# Side-chain swaps in a nanobody against MutS

The target is the DNA mismatch repair protein MutS from an Erysipelotrichaceae bacterium, possibly a single domain of it: MIETIDLHQLTRKEAEFVLNFRINAMPSSVREIVVIHGYHNGIKLRGYVRNVYAHPRVIQKIASTNPGETIFQLKK

The starting nanobody, numbered sequentially like the target: EVQLLESGGGLVQPGGSLRLSCAASGRISNILIMAWFRQAPGKERELVSEILRNDRISYADSVKGRFTISRDNSKNTLYLQMNSLKPEDTAVYYCNALQSLGDYSVLYWGQGTLVTVSS

Predicted structure:
């Protein structure tokens, strides 16, 4: 299963809280999250999502062909 | 302290509708997420729907097109309109809110309201 979360216009700290909440709430059947963070107005948020954010269930981050998105691969 | 209280649950026939409400006992500032979860007997608690502070809404695939989440920001009240109900929607429905306090967050849960869909 694939879930989507839209973080644009959130601060980096708010995005951290939202990502932790969503990933902790997802059932084991969800294996992929499309994280929307923006590009032009969200470049700091993109850097945070791609390079800084960590969660034990996130095993891989994939840069989408859409520069406003990052894909998280989740373990069970 | 602030508490969330769900209401609007009950017994309904398949194909029926219910509207759930969630009200806070006091004012909660800087809410990042308001959400509905549900837990059926023997199953994991699952996210049903949420509204983020940026007004983005999401739904679980199993409820898309049937359920509508909404909120009244002036009263910190969250709603879930449930249409075309199925026996599979039988669960305890929980309201949830995530508050930011800057460097940390606070998570509020309601006590739940039972929805039973049975002929």
């Amino acid at each position: 299963m694939i879930e989507t979360i839209d973080l644009h216009q959130l601060t980096r700290k708010e995005a951290e809280f939202v990502l932790n909440f969503r990933i902790n709430a997802m059932p084991s059947s969800v294996r992929e999250i499309v994280v929307i963070h923006g590009y032009h107005n969200g470049i700091k948020l993109r850097g945070y999502v791609r390079n800084v954010y960590a969660h034990p269930r996130v095993i891989q981050k994939i840069a989408s062909t859409n520069p406003g998105e990052t894909i998280f691969q989740l373990k069970k | 302290e602030v508490q969330l209280l769900e209401s609007g649950g009950g017994l309904v026939q398949p194909g029926g509708s219910l509207r759930l409400s969630c009200a806070a006992s006091g004012r909660i500032s800087n809410i990042l997420i308001m959400a509905w979860f549900r837990q059926a007997p023997g199953k994991e608690r699952e996210l049903v729907s949420e509204i983020l502070r940026n007004d983005r809404i999401s739904y679980a695939d199993s409820v898309k097109g049937r359920f509508t989440i909404s909120r009244d920001n002036s009263k910190n009240t969250l709603y879930l309109q449930m249409n075309s109900l199925k026996p599979e929607d039988t669960a305890v429905y929980y309201c949830n809110a995530l508050q930011s306090l800057g460097d940390y967050s606070v998570l509020y849960w309601g006590q739940g309201t039972l929805v039973t869909v049975s002929s």

Every structure and binding effect here is a computed prediction, not an experimental measurement.

Design 1. L32N comes out far behind the starting design, our first baseline, in the prediction. The binder's L32, in CDR1, rests against E14, F17 and V18 on a target helix. With asparagine there, the model cannot place the nanobody reliably. A polar amide is probably a poor substitute for leucine on this largely greasy patch.

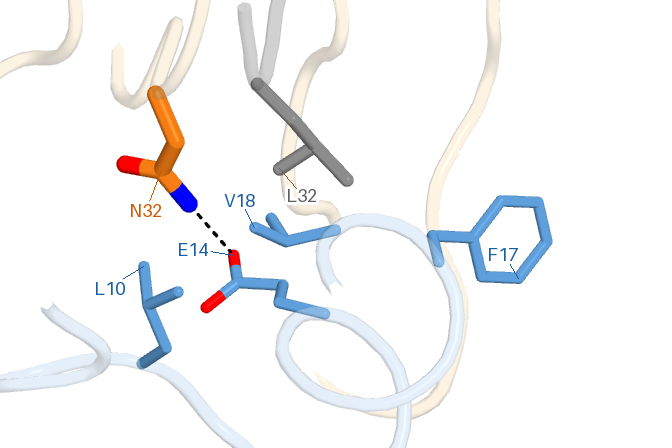
L32N near target L10, E14, F17 and V18, with the old side chain gray, the new one orange and target residues blue. Here and below, any dashes link polar atoms that lie close in one sampled model; only those that persist from model to model count as bonds in the text.

Design 2. R56Q leaves predicted affinity about level, so the baseline stays. In CDR2, arginine forms a salt bridge with the target's D6. Glutamine gives that up but hydrogen-bonds to the backbone of target T4 and D6 and lies against I5 and D6. The new contacts may offset the lost charge pair, or that pair may contribute little.

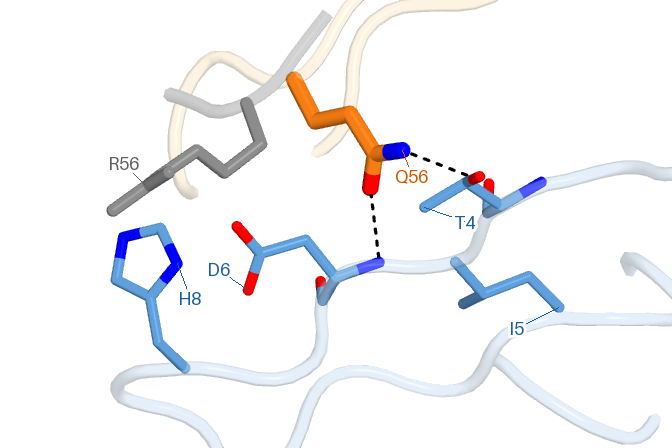
R56Q beside target T4, I5, D6 and H8.

Design 3. L107Q is predicted to bind more tightly and becomes the baseline. This CDR3 position touches the target's F21 with either side chain, so the contacts do not explain the gain. Possibly glutamine can meet the ring with its methylene groups while leaving its amide in water.

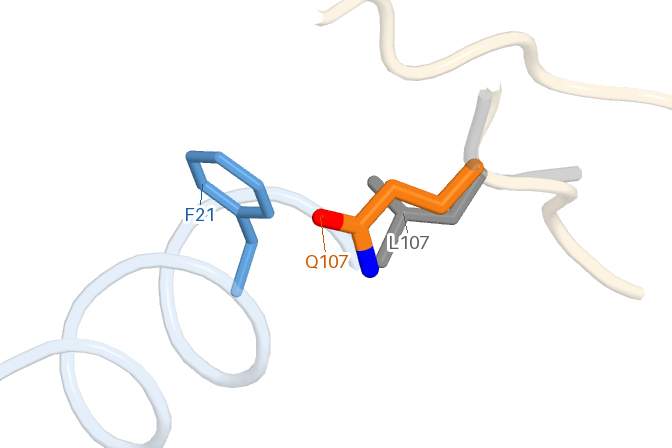
L107Q next to target F21.

Design 4. L32K is predicted to be severely damaging and is dropped. Lysine might seem a natural partner for the target's E14, but leucine also covers F17 and V18, and no convincing binding pose survives the swap. As with asparagine, the likely problem is a polar group where the target offers mostly hydrocarbon.

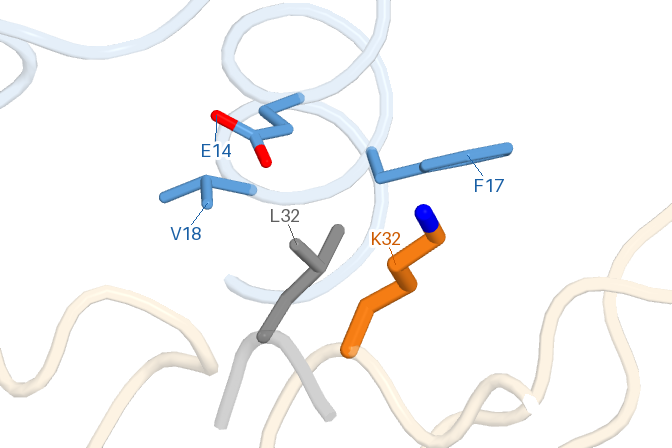
L32K with target E14, F17 and V18.

Design 5. With S100M, predicted affinity is higher, and the swap joins the baseline. Serine at this CDR3 position reaches only the target's F17, whereas methionine extends across K13, E14 and F17. A long, flexible, nonpolar chain plausibly suits both the ring and the carbon stems of the two charged residues. The binder's A35 and L52 also gain contact with target F21 and V18, respectively.

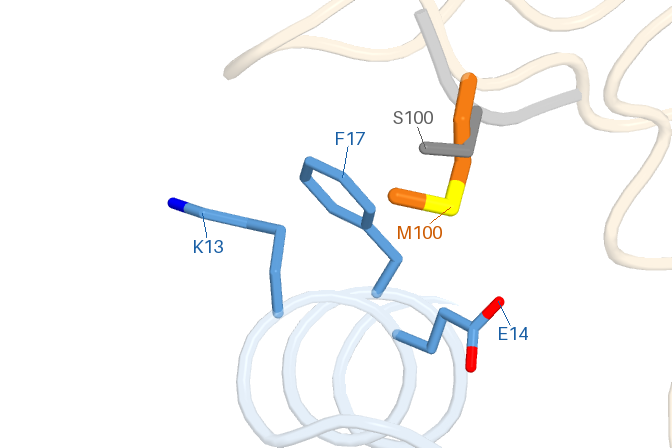
S100M alongside target K13, E14 and F17.

Design 6. Y104P is far inferior by the score and is discarded. The CDR3 tyrosine only grazes the target's F17, and proline makes no consistent contact. The binder's L32 loses its hold on F17 too. So large a penalty at so marginal a contact suggests that proline's constrained backbone distorts the loop, or that the ring has a structural job.

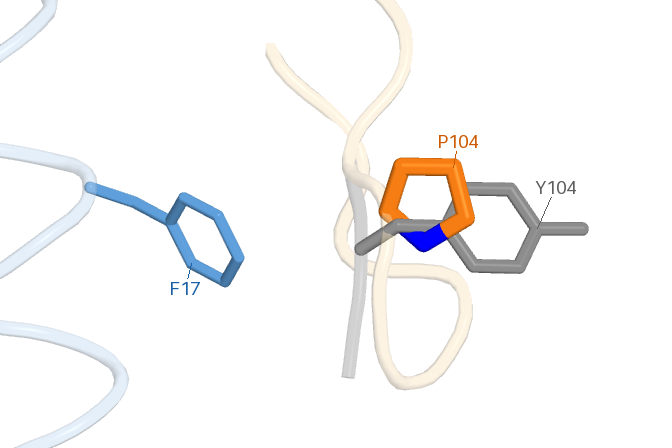
Y104P near target F17.

Design 7. Y104F is predicted to be tolerated, with no real gain, and the baseline keeps tyrosine. Phenylalanine brushes the target's F17 just as lightly. The hydroxyl therefore looks dispensable, though this does not settle whether the ring or the backbone freedom is what proline takes away.

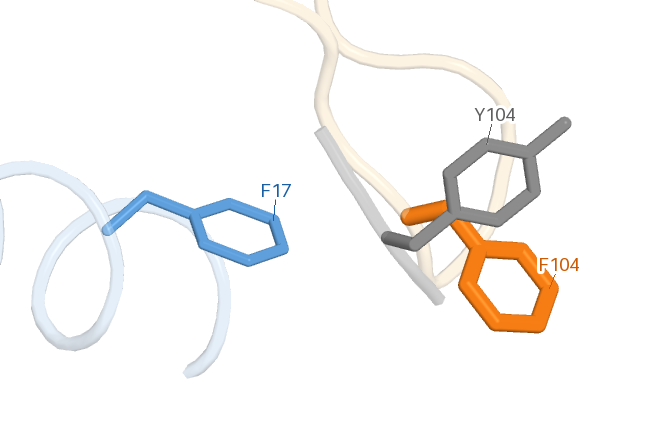
Y104F near target F17.

Design 8. L98E is predicted to bind more weakly and is not kept. Both leucine and glutamate at this CDR3 position sit at the fringe of the target's F17 and F21. Contact with F21 shifts, as the binder's Q107 loses it and L47 gains it. A carboxylate beside two aromatic rings may pay for shedding water without finding a partner.

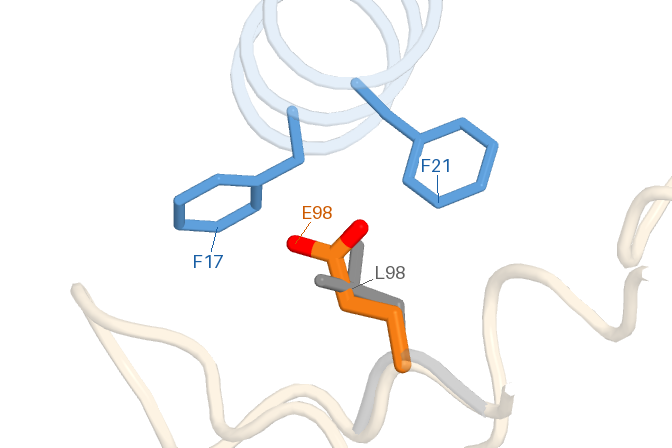
L98E beside target F17 and F21.

Design 9. M100Y falls behind in the prediction, so methionine stays. Tyrosine reaches the same target residues, K13, E14 and F17, but binder L32 loses contact with target F17, and binder A35 with target F21. The rigid ring may hold the surfaces slightly apart where methionine can bend to fit.

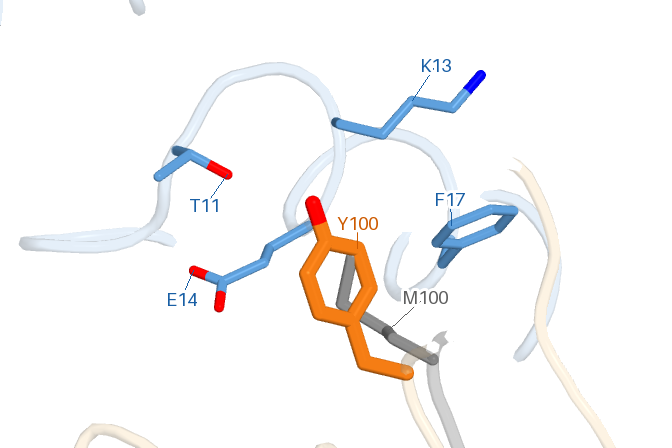
M100Y with target T11, K13, E14 and F17.

Design 10. For I33Y, predicted affinity is much lower, and the baseline is unchanged. The CDR1 isoleucine nestles against V18 and F21 on the target helix. With tyrosine, the model finds no dependable arrangement of the complex. The likeliest reading is that this spot lacks room for a large ring with a polar tip.

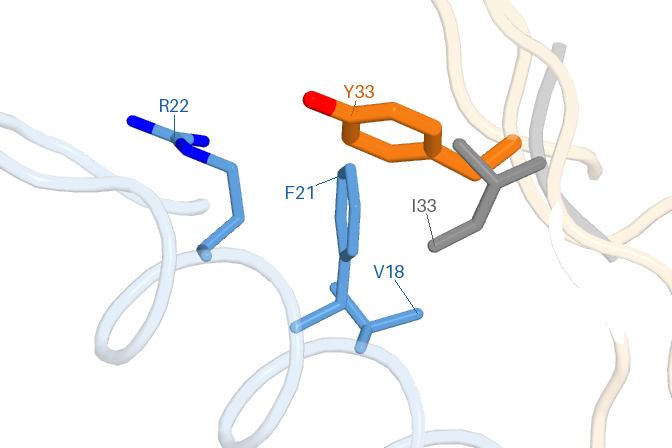
I33Y among target V18, F21 and R22.

Design 11. R56M scores about even with the baseline and is not adopted. Methionine cannot form arginine's salt bridge, but it lies against the target's D6 and H8. A second uncharged replacement with little effect suggests that the charge pair is not essential.

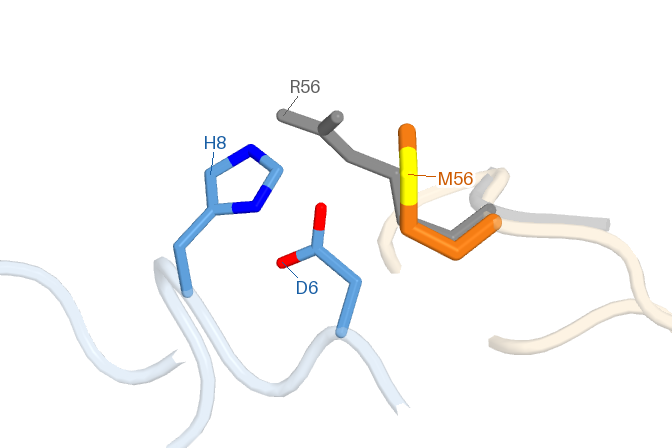
R56M next to target D6 and H8.

Design 12. L52P is predicted to be advantageous and is carried forward. In CDR2, leucine leans on the target's V18, which proline only skims. Elsewhere, binder E50 gains contact with target F21, and framework residue D61 with target M1. Since the direct contact shrinks, the benefit may come from proline stiffening the loop or letting the nanobody settle differently.

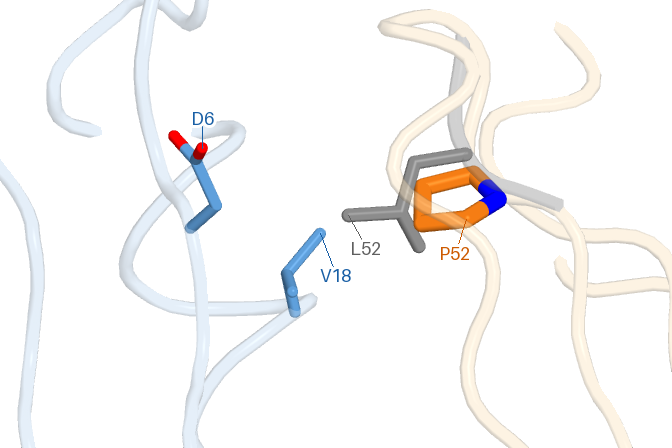
L52P with target D6 and V18.

Design 13. N96H is inferior by the score, and asparagine stays. Histidine at this CDR3 position makes fuller contact with the target's F21, which asparagine only just reaches in the baseline. However, the binder's Q107 loses its own contact with that ring. The bulkier side chain may simply displace a useful neighbor.

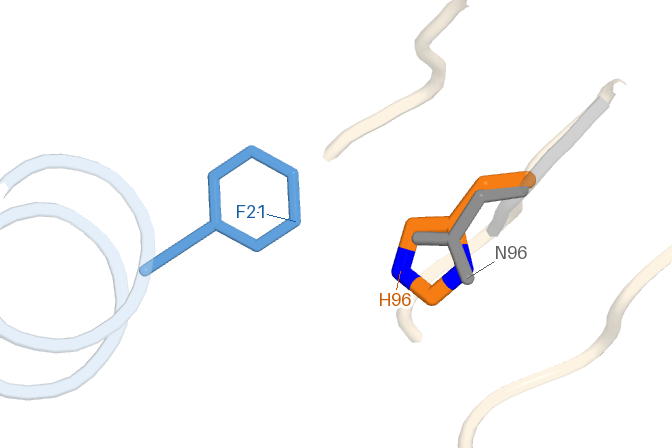
N96H beside target F21.

Design 14. E50V comes out ahead in the prediction and enters the baseline. The CDR2 glutamate touches the target's F21 and forms a salt bridge with R22. Valine keeps only a nonpolar contact with R22, while the binder's N96 now sits properly against F21. Burying a carboxylate beside that ring may cost more than the salt bridge repays.

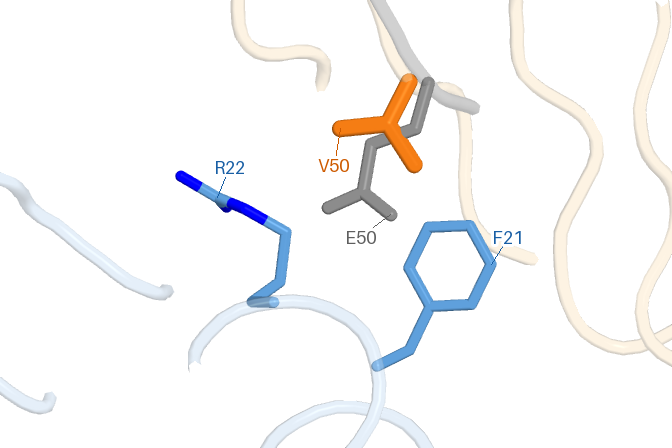
E50V next to target F21 and R22.

Design 15. M100R is predicted to bind far more weakly and is set aside. Methionine's fit across the target's K13, E14 and F17 gives way to a complex the model cannot resolve with confidence. Arginine is also long and flexible, so length alone seems insufficient. Its charge may be unwelcome beside K13 and F17, even with E14 nearby.

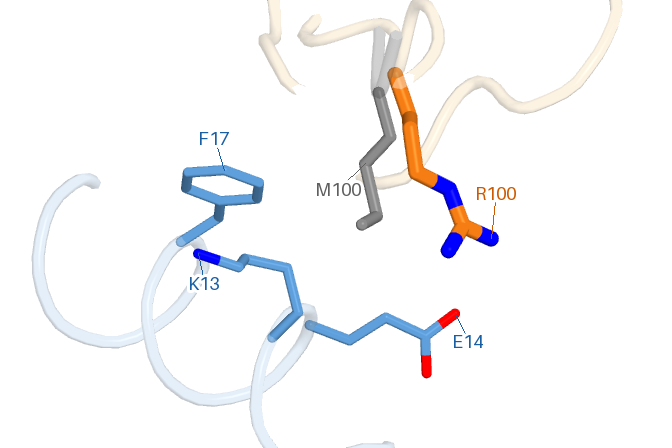
M100R laid onto the baseline's pose, with target K13, E14 and F17.

Design 16. L32I makes little difference to predicted affinity, and leucine is retained. Isoleucine keeps the contacts with the target's E14 and F17 but lets go of V18. Unlike asparagine and lysine, it preserves leucine's size and nonpolar character, which seem to matter more than the exact branching.

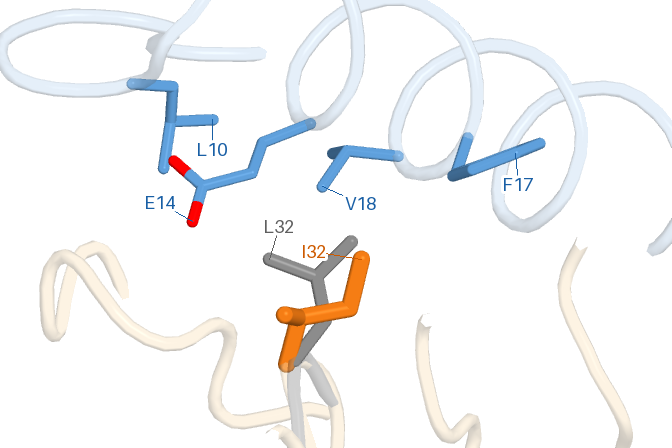
L32I with target L10, E14, F17 and V18.

Design 17. R56S is predicted to be tolerated without improving on the baseline, so arginine remains. Serine still touches the target's D6, with no salt bridge. Glutamine, methionine and serine differ widely yet fare alike, suggesting that this position asks little of its side chain.

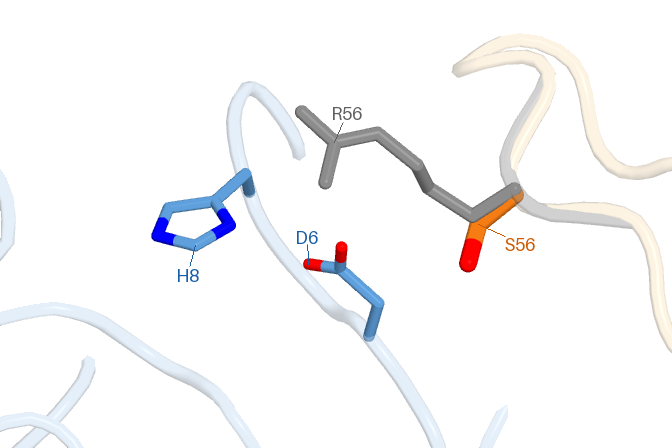
R56S near target D6 and H8.

Design 18. L32Y lands far behind in the prediction and is rejected. Leucine's contacts with the target's E14, F17 and V18 give way to an uncertain pose. Tyrosine offers plenty of nonpolar surface, but its bulk or hydroxyl probably does not fit. Of the replacements tried here, only the compact, aliphatic isoleucine holds up.

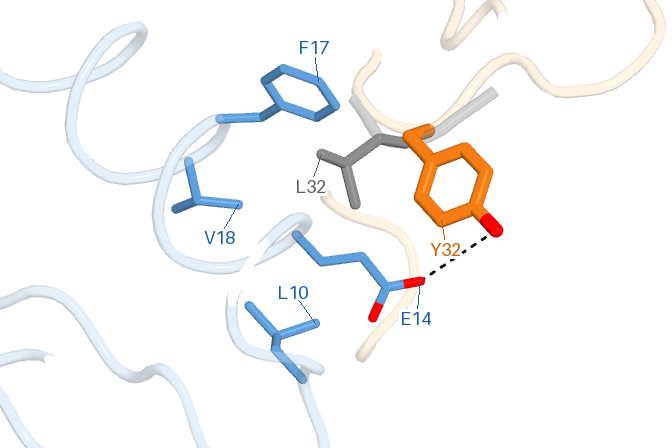
L32Y with target L10, E14, F17 and V18.

The best design overall is design 14, which carries E50V+L52P+S100M+L107Q. It has a confidently modelled interface and is predicted to bind much more tightly than the start: EVQLLESGGGLVQPGGSLRLSCAASGRISNILIMAWFRQAPGKERELVSVIPRNDRISYADSVKGRFTISRDNSKNTLYLQMNSLKPEDTAVYYCNALQMLGDYSVQYWGQGTLVTVSS

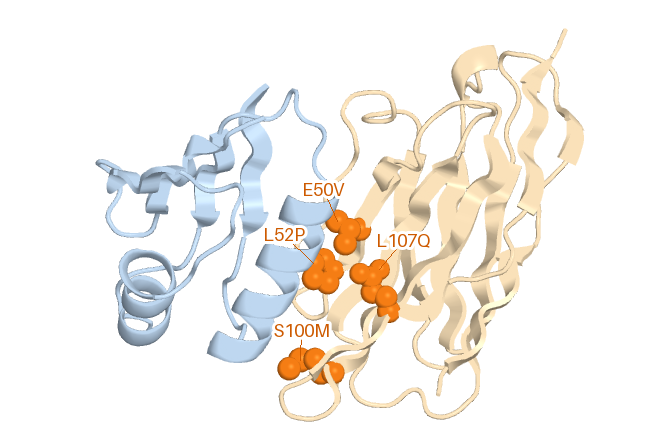
The whole final complex, with the target pale blue, the binder pale orange and side chains that differ from the start as orange spheres.

The predictions favor a binder that closely covers the target's helical face around F17, V18 and F21. That means leucine or isoleucine at binder position 32, isoleucine retained at 33, and flexible, nonpolar methionine at 100, spanning target K13, E14 and F17. Around the target's F21, the binder's A35 and F37 are joined by two neutral amides, N96 and Q107. In CDR2, the model prefers valine at 50, against target R22, and proline at 52.

Polar contacts border this patch. Binder R53 pairs with target E14, N54 hydrogen-bonds to the backbone of target D6 and H8, and S58 hydrogen-bonds to target R22, though none of these is tested by a swap. The salt bridge from binder R56 to target D6 appears optional.

The predictions argue against asparagine or lysine at binder position 32, glutamate at 98, arginine at 100, tyrosine at 32, 33 or 100, histidine at 96 and proline at 104. On this helix, they generally favor a snug, uncharged fit over added bulk or charge.